# Designing a minibinder against ribulose phosphate epimerase

The target is ribulose phosphate epimerase from the Parcubacteria group.

Target sequence: MGEIIPAILATDVSNLKLKLADIPQEIEFVHIDVLEIDIWTNIGIGRDFEAHLMVKEPGQIIDKWVKRGAKRIILHSLGSRASKLIGTEIGLGVELDVPIEKIFPLISQIDFIHLMSIAQIGKQGHSLDERIFDRIREVKEKFPQILISVDGGINTTNYQALQNAGANRLIVGSGFQELWKSLKKN

Starting minibinder: GIEAELEYSGGRLSSVVVRKGDDDILEINLLSAYSSDYPEPVPTEVDLEMDEDQPYDLHVRVEVSRRRLDLNIDVSDRDGDSLRLRVHEDYN

A model of the two together, with the target as the first chain:
């Protein structure tokens, strides 16, 4: 069963409170994207969240985001970290140009895989890259128990195919409201 | 009142924490931004208006690259306390 998780870009949001208010009350988990600059203000997110640390040296802010209450932290490089955090899940972010086999030695250090489905993270509304489907299947064949999040370009036309390929979580940014409304129609 | 704590690392402003008493209002970490590979830095701006749930007006504007920092922070509250912080630094 796939989970649909709305993404909020913390550093581009002039008022996180308004963005959080637009998310339906029944959505109990959100994804916070952190780019370039780590800015935090005490506004209360009001629900569980994960932090996607897309900064160059995320080791400098991991402990801060754990203290802020993140249930999951997503890193594109583990750096010198060699073990899982107690109480906070660690996900490995994997860019499209990184061969999947590069993650195999790291599996024991992480709790889930976060596969990017767009070629360039952060700044542009890119379409889903079709390479993601084989990448999901490759991970599931090798590690059938690991959870897979997919992030980038997800919308009403492609979300079901991602779930069918084995994605456990779909991280949806600008397309979230339209997707969620279509799911609630019955 | 409202106070700022600035930390420097390697001659560069690395973090800013704004507090009133035990209340942490704002925290900014800058070290990752100085090492960005992005071809053009994009200004980051955060605006927060006080309401029933939180007592601060906050305006933050940050522009940072390997060569420059331009940081503007304005904070005020209902008690009449305020902080205006401006940092502009050029680096070689």
């Amino acid at each position: 069963m796939g989970e649909i998780i709305p993404a909020i870009l913390a550093t581009d949001v002039s008022n996180l409170k308004l963005k959080l208010a637009d998310i339906p009350q029944e959505i109990e988990f959100v994804h916070i994207d952190v780019l370039e600059i780590d800015i935090w203000t005490n506004i209360g997110i009001g629900r569980d969240f994960e932090a996607h640390l897309m900064v160059k040296e995320p080791g400098q802010i991991i402990d801060k985001w754990v203290k802020r209450g993140a249930k999951r932290i997503i890193l594109h490089s583990l750096g010198s970290r060699a073990s899982k955090l107690i109480g906070t899940e660690i996900g490995l972010g994997v860019e499209l140009d990184v061969p999947i086999e590069k993650i195999f030695p790291l599996i024991s250090q992480i709790d889930f895989i976060h596969l990017m489905s767009i070629a360039q993270i952060g700044k542009q509304g890119h379409s889903l890259d079709e390479r993601i489907f084989d990448r999901i299947r490759e991970v599931k064949e090798k590690f059938p128990q690991i959870l897979i999040s997919v992030d980038g370009g997800i919308n009403t036309t492609n979300y079901q195919a991602l779930q069918n390929a084995g994605a456990n979580r779909l991280i949806v940014g600008s397309g979230f409201q339209e997707l969620w409304k279509s799911l609630k129609k019955n | 009142g409202i106070e700022a704590e600035l930390e420097y690392s390697g001659g560069r402003l690395s973090s800013v924490v704004v507090r009133k008493g035990d209340d942490d209002i704002l925290e900014i970490n800058l070290l990752s931004a100085y090492s960005s590979d992005y071809p053009e830095p994009v200004p980051t701006e955060v605006d927060l208006e006080m309401d029933e749930d939180q007592p601060y007006d906050l305006h933050v504007r940050v522009e940072v690259s390997r060569r420059r920092l331009d940081l503007n922070i304005d904070v005020s509250d209902r008690d009449g306390d305020s902080l205006r912080l401006r940092v502009h630094e050029d680096y070689n």

Every structure and binding effect described here is predicted by computation rather than measured.

## 1. Position 28

Under the binder mutation isoleucine 28 to threonine, predicted binding is worse than for the starting design. Ile28, in the binder's third strand, rests against target Ile39, whereas the threonine variant has no reliable placement on the target. A smaller, more polar side chain probably makes a poorer hydrophobic partner. Ile28 stays.

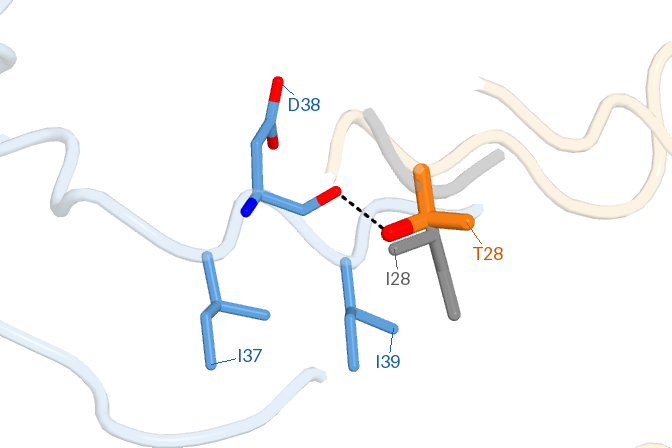
Isoleucine 28 to threonine near target Ile37, Asp38 and Ile39, with the old side chain gray, the new one orange and target residues blue. Dashes in these pictures mark polar contacts in a single prediction; the discussion ignores those that don't recur across predictions.

## 2. Position 35

Serine 35 to aspartate probably makes a better binder. This loop position only grazes target Lys56 before and after, so the gain is not obviously direct, although a negative charge should suit a neighboring lysine. Binder Leu31 gains contact with target Glu36, Asp38 and Val55, while binder Asp37 loses its salt bridge to Lys56 and binder Val62 leaves target Ile37. Asp35 is carried forward.

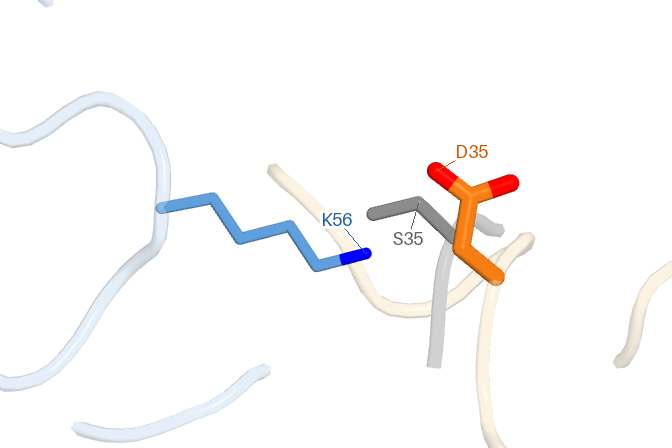
Serine 35 to aspartate beside target Lys56, with the old binder superimposed on the new pose.

## 3. Positions 46 and 54

The prediction for valine 46 to tyrosine with glutamine 54 to phenylalanine is essentially no change. In the fourth strand, Tyr46 keeps the valine's contact with target Ile39 and also reaches Val13 and Ser14. Loop residue Phe54 settles against target Thr41 and Ile43, where glutamine had no lasting contact, but binder Leu48 loses Ile43. The added contacts bring no net benefit, and neither mutation is retained.

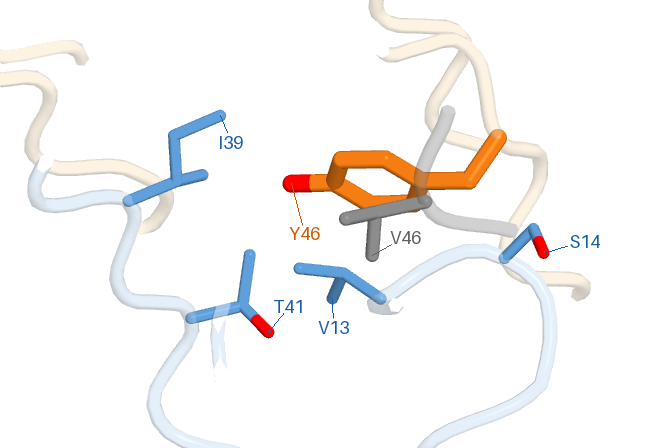
Valine 46 to tyrosine with target Val13, Ser14, Ile39 and Thr41.

## 4. Position 27

Between glutamate 27 to alanine and the best design so far, the computed advantage lies heavily with the latter. In the starting complex, third-strand Glu27 pairs its backbone with target Trp40 and forms salt bridges to helical Lys64 and Arg68. The alanine variant cannot be positioned with confidence. Since alanine can still make backbone hydrogen bonds, the missing carboxylate is the likely cause. Glu27 is kept.

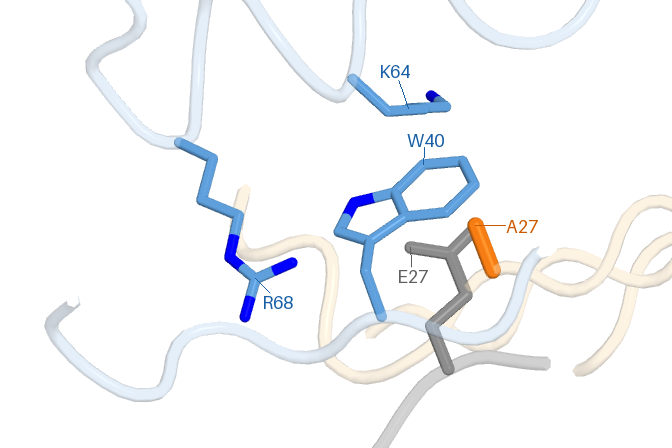
Glutamate 27 to alanine with target Trp40, Lys64 and Arg68.

## 5. Position 38

The tyrosine 38 to phenylalanine variant is expected to bind about as well as the best design so far. The binder's loop tyrosine has no persistent partner at this stage, while phenylalanine lies against target Glu36 and Lys123. Neither the hydroxyl nor these new contacts appear to matter much, and the tyrosine remains.

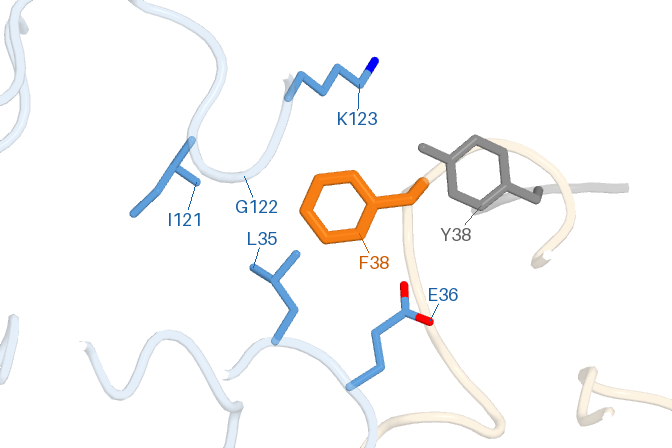
Tyrosine 38 to phenylalanine near target Glu36 and Lys123, with the old binder superimposed on the new pose.

## 6. Position 54

With glutamine 54 to phenylalanine alone, modelled binding improves. The ring again covers target Thr41 and Ile43, plausibly burying nonpolar surface that glutamine does not engage. Binder Val46 also reaches target Val13, although Leu48 gives up target Ile43. Comparison with design 3 suggests that Tyr46 offsets the benefit there. Phe54 joins Asp35 in the best design so far.

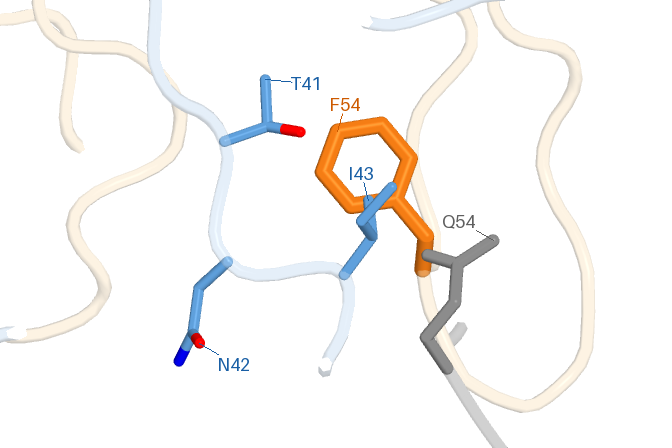
Glutamine 54 to phenylalanine with target Thr41, Asn42 and Ile43.

## 7. Position 47

Aspartate 47 to leucine likely gives a much poorer binder. Asp47, in the fourth strand, only brushes target Ser14, yet the leucine variant has no dependable binding geometry. So slight a contact does not explain the loss, and the aspartate is preserved.

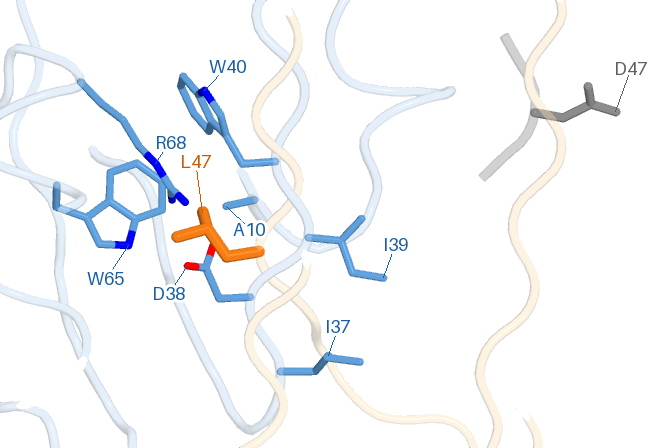
Aspartate 47 to leucine, with the variant superimposed on the earlier pose and target residues including Ile39 and Trp40.

## 8. Positions 36 and 62

For serine 36 to histidine with valine 62 to tryptophan, the computed result is a large loss. The loop histidine lacks even the serine's faint contact with target Glu36. In the fifth strand, Trp62 touches target Ile39 in addition to the valine's partner, Ile37, while binder Ala33 loses its backbone hydrogen bond to target Glu36. The bulky indole may displace the loop, but the mutations cannot be judged separately. Both are discarded.

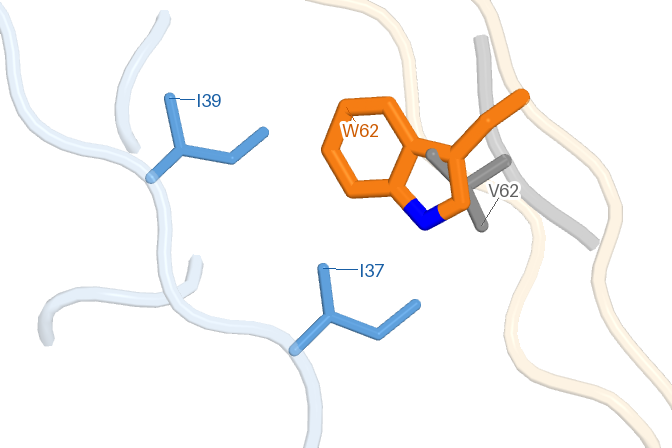
Valine 62 to tryptophan with target Ile37 and Ile39.

## 9. Position 35

Comparing aspartate 35 to serine with the best design so far, the prediction favors the existing design. Asp35 now forms a salt bridge with target Lys56, whereas serine touches the lysine without pairing its charge. This reversal agrees with design 2 and supports an electrostatic role for Asp35, which stays.

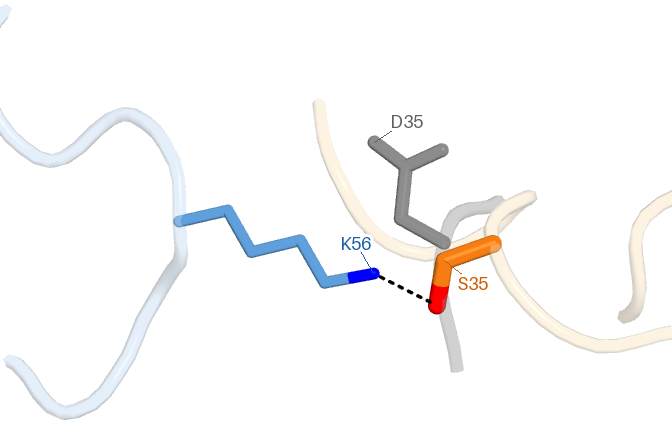
Aspartate 35 to serine beside target Lys56.

## 10. Position 26

The leucine 26 to tyrosine variant is predicted to bind far more weakly. Third-strand Leu26 sits just at the edge of contact with target Ile39, Trp40 and Thr41, and with tyrosine no convincing complex emerges. A larger ring may keep the binder and target strands from pairing. Leu26 is retained.

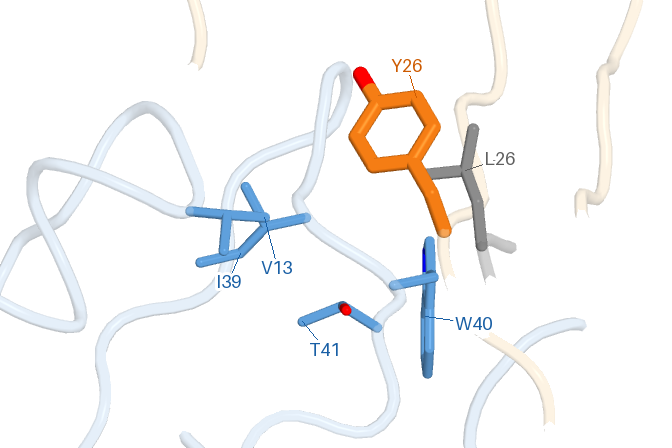
Leucine 26 to tyrosine with target Val13, Ile39, Trp40 and Thr41.

## 11. Positions 38 and 46

Under tyrosine 38 to tryptophan and valine 46 to tyrosine, computed binding declines. Trp38 finds target Glu36 and Ile121, where the tyrosine had no steady partner. Tyr46 merely reproduces the valine's contacts with target Val13 and Ile39, and binder Phe54 loses target Thr41. Crowding between the rings at 46 and 54 would fit design 3, but Trp38 could also be responsible. Neither mutation is adopted.

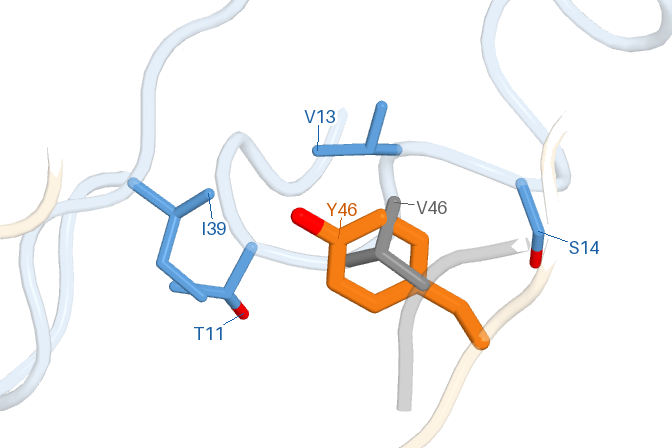
Valine 46 to tyrosine with target Thr11, Val13, Ser14 and Ile39.

## 12. Positions 28 and 47

Isoleucine 28 to leucine with aspartate 47 to glutamate probably yields a far worse binder. Although both mutations are conservative, the variant has no trustworthy pose to compare with Ile28 on target Ile39 and Asp47 near target Ser14. Alongside designs 1 and 7, this suggests that exact shape matters at one or both positions. The original residues stand.

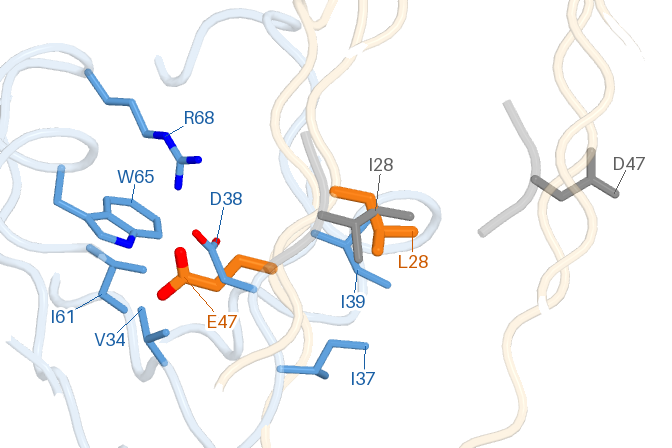
Isoleucine 28 to leucine and aspartate 47 to glutamate, superimposed on the earlier pose, with target residues including Ile37, Asp38 and Ile39.

## 13. Positions 31 and 48

The forecast for leucine 31 to lysine with leucine 48 to glutamine is a steep loss. Loop residue Lys31 keeps the leucine's contact with target Gln60, while position 48, in the fourth strand, shifts from target Thr41 to Ile43. Binder Leu30 loses target Ile37, and a restored salt bridge from binder Asp37 to target Lys56 does not compensate. Reduced hydrophobic burial at either site is a plausible cause. Both leucines remain.

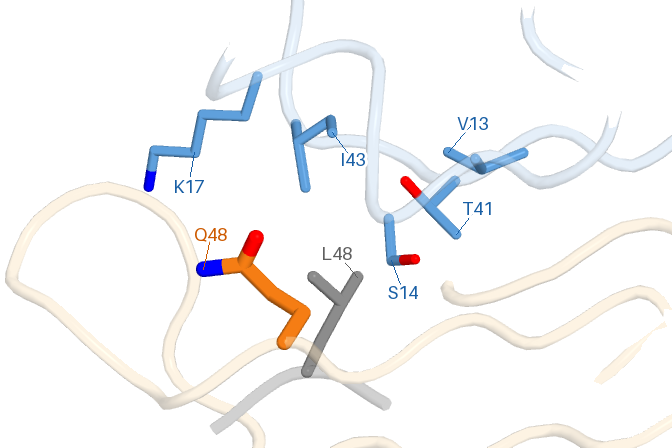
Leucine 48 to glutamine with target Lys17, Thr41 and Ile43.

## 14. Position 27

Glutamate 27 to lysine, set against the best design so far, is at a severe predicted disadvantage. Glu27 bonds to the backbone of target Trp40 and pairs with Arg68, but the lysine variant has no credible placement. Repulsion may contribute, although the similar result with alanine suggests that removing the negative charge is enough. Glu27 is kept.

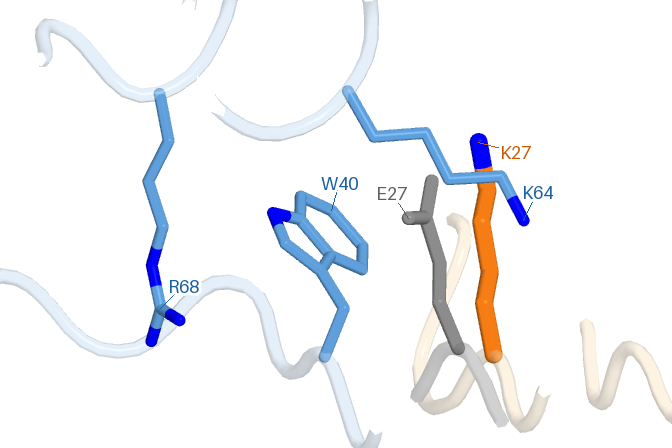
Glutamate 27 to lysine with target Trp40, Lys64 and Arg68.

## 15. Position 25

The isoleucine 25 to histidine variant is expected to bind much less well. Third-strand Ile25 makes only glancing contact with target Trp40, Thr41 and Asn42, and the histidine variant cannot be reliably placed. The contacts explain little, but a β-branched residue may help hold this strand in shape. Ile25 stays.

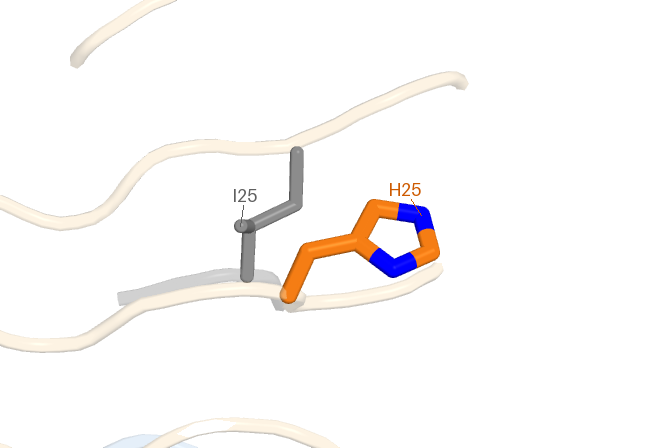
Isoleucine 25 to histidine, with the variant superimposed on the earlier pose and no target residue close enough to be drawn.

## 16. Positions 29 and 30

With asparagine 29 to tyrosine and leucine 30 to lysine, predicted binding is better. Tyr29 preserves the third strand's backbone hydrogen bond to target Asp38 and lays its ring against Asp38, Ile61 and Lys64. In the following loop, Lys30 exchanges the leucine's contact with target Ile37 for Val55 and Ile61, and hydrogen bonds to target Gln60 and the backbone of Lys56 and Glu57. Lysine suits such a site because its chain is nonpolar and its tip donates hydrogen bonds.

Binder Ala33 loses its backbone bond to target Glu36, so that bond appears dispensable here. Both mutations are carried forward, with their separate contributions unknown.

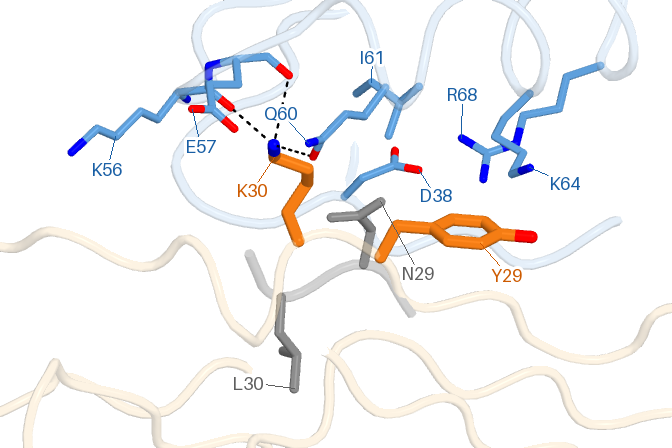
Asparagine 29 to tyrosine and leucine 30 to lysine with target Asp38, Lys56, Glu57, Gln60, Ile61 and Lys64.

## 17. Positions 46 and 54

Valine 46 to tyrosine with phenylalanine 54 to tyrosine probably makes a better binder. Where Val46 now only skims target Ser14 and Ile39, Tyr46 contacts target Val13 and Thr41 and hydrogen bonds to the latter. Tyr54 keeps the phenylalanine's contact with target Ile43 and adds packing and a hydrogen bond at Asn42. Binder Ile25 regains its backbone bond to that asparagine.

Tyr46 forms no such hydrogen bond in designs 3 and 11, so its value may depend on its surroundings, although Tyr54 could account for the gain. Both mutations are retained.

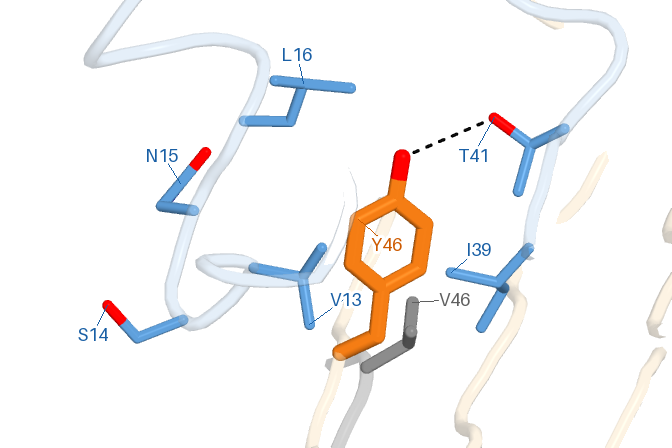
Valine 46 to tyrosine with target Val13, Ser14, Ile39 and Thr41.

## The final design

Design 17 is the best overall, with a confidently modelled interface and far better predicted binding than the start. It differs from the starting binder by Tyr29, Lys30, Asp35, Tyr46 and Tyr54.

Final sequence: GIEAELEYSGGRLSSVVVRKGDDDILEIYKLSAYDSDYPEPVPTEYDLEMDEDYPYDLHVRVEVSRRRLDLNIDVSDRDGDSLRLRVHEDYN

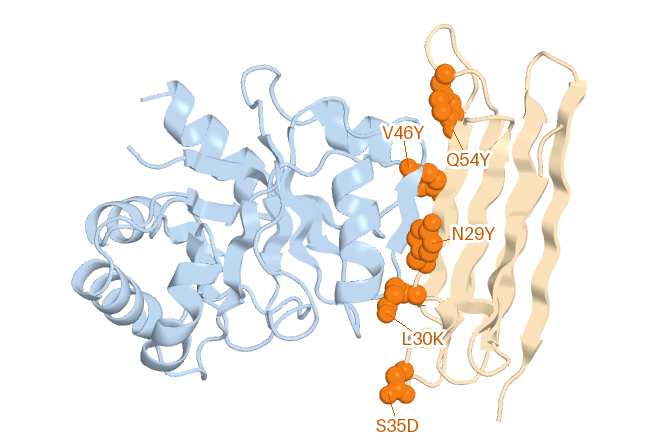
The final complex, with the target pale blue, the binder pale orange and side chains that differ from the start as orange spheres.

## What the target wants from a binder

The predictions favor a binder strand whose backbone, at positions 25, 27 and 29, pairs with target Asn42, Trp40 and Asp38. Along it they prefer isoleucine at 25, and leucine at 26 and isoleucine at 28 against target Ile39. Acidic side chains should face the target's positive charges: Glu27 toward Arg68 and Asp35 toward Lys56. Binder Asp51 also pairs with target Lys17, although its importance is untested.

Around this strand, the predictions favor side chains that combine packing with hydrogen bonding. Tyr29 and Lys30 together engage the region around target Ile61, while Tyr46 and Tyr54 together cover target Thr41 to Ile43.

They disfavor removing the charge at binder position 27 or 35, enlarging Leu26, or replacing Ile25, Ile28 or Asp47 with the residues tried. The same holds for making Leu31 and Leu48 polar together, or combining His36 with Trp62. Extra aromatic contact at binder position 38 brings no predicted benefit, a reminder that touching more of the target does not by itself make a better design.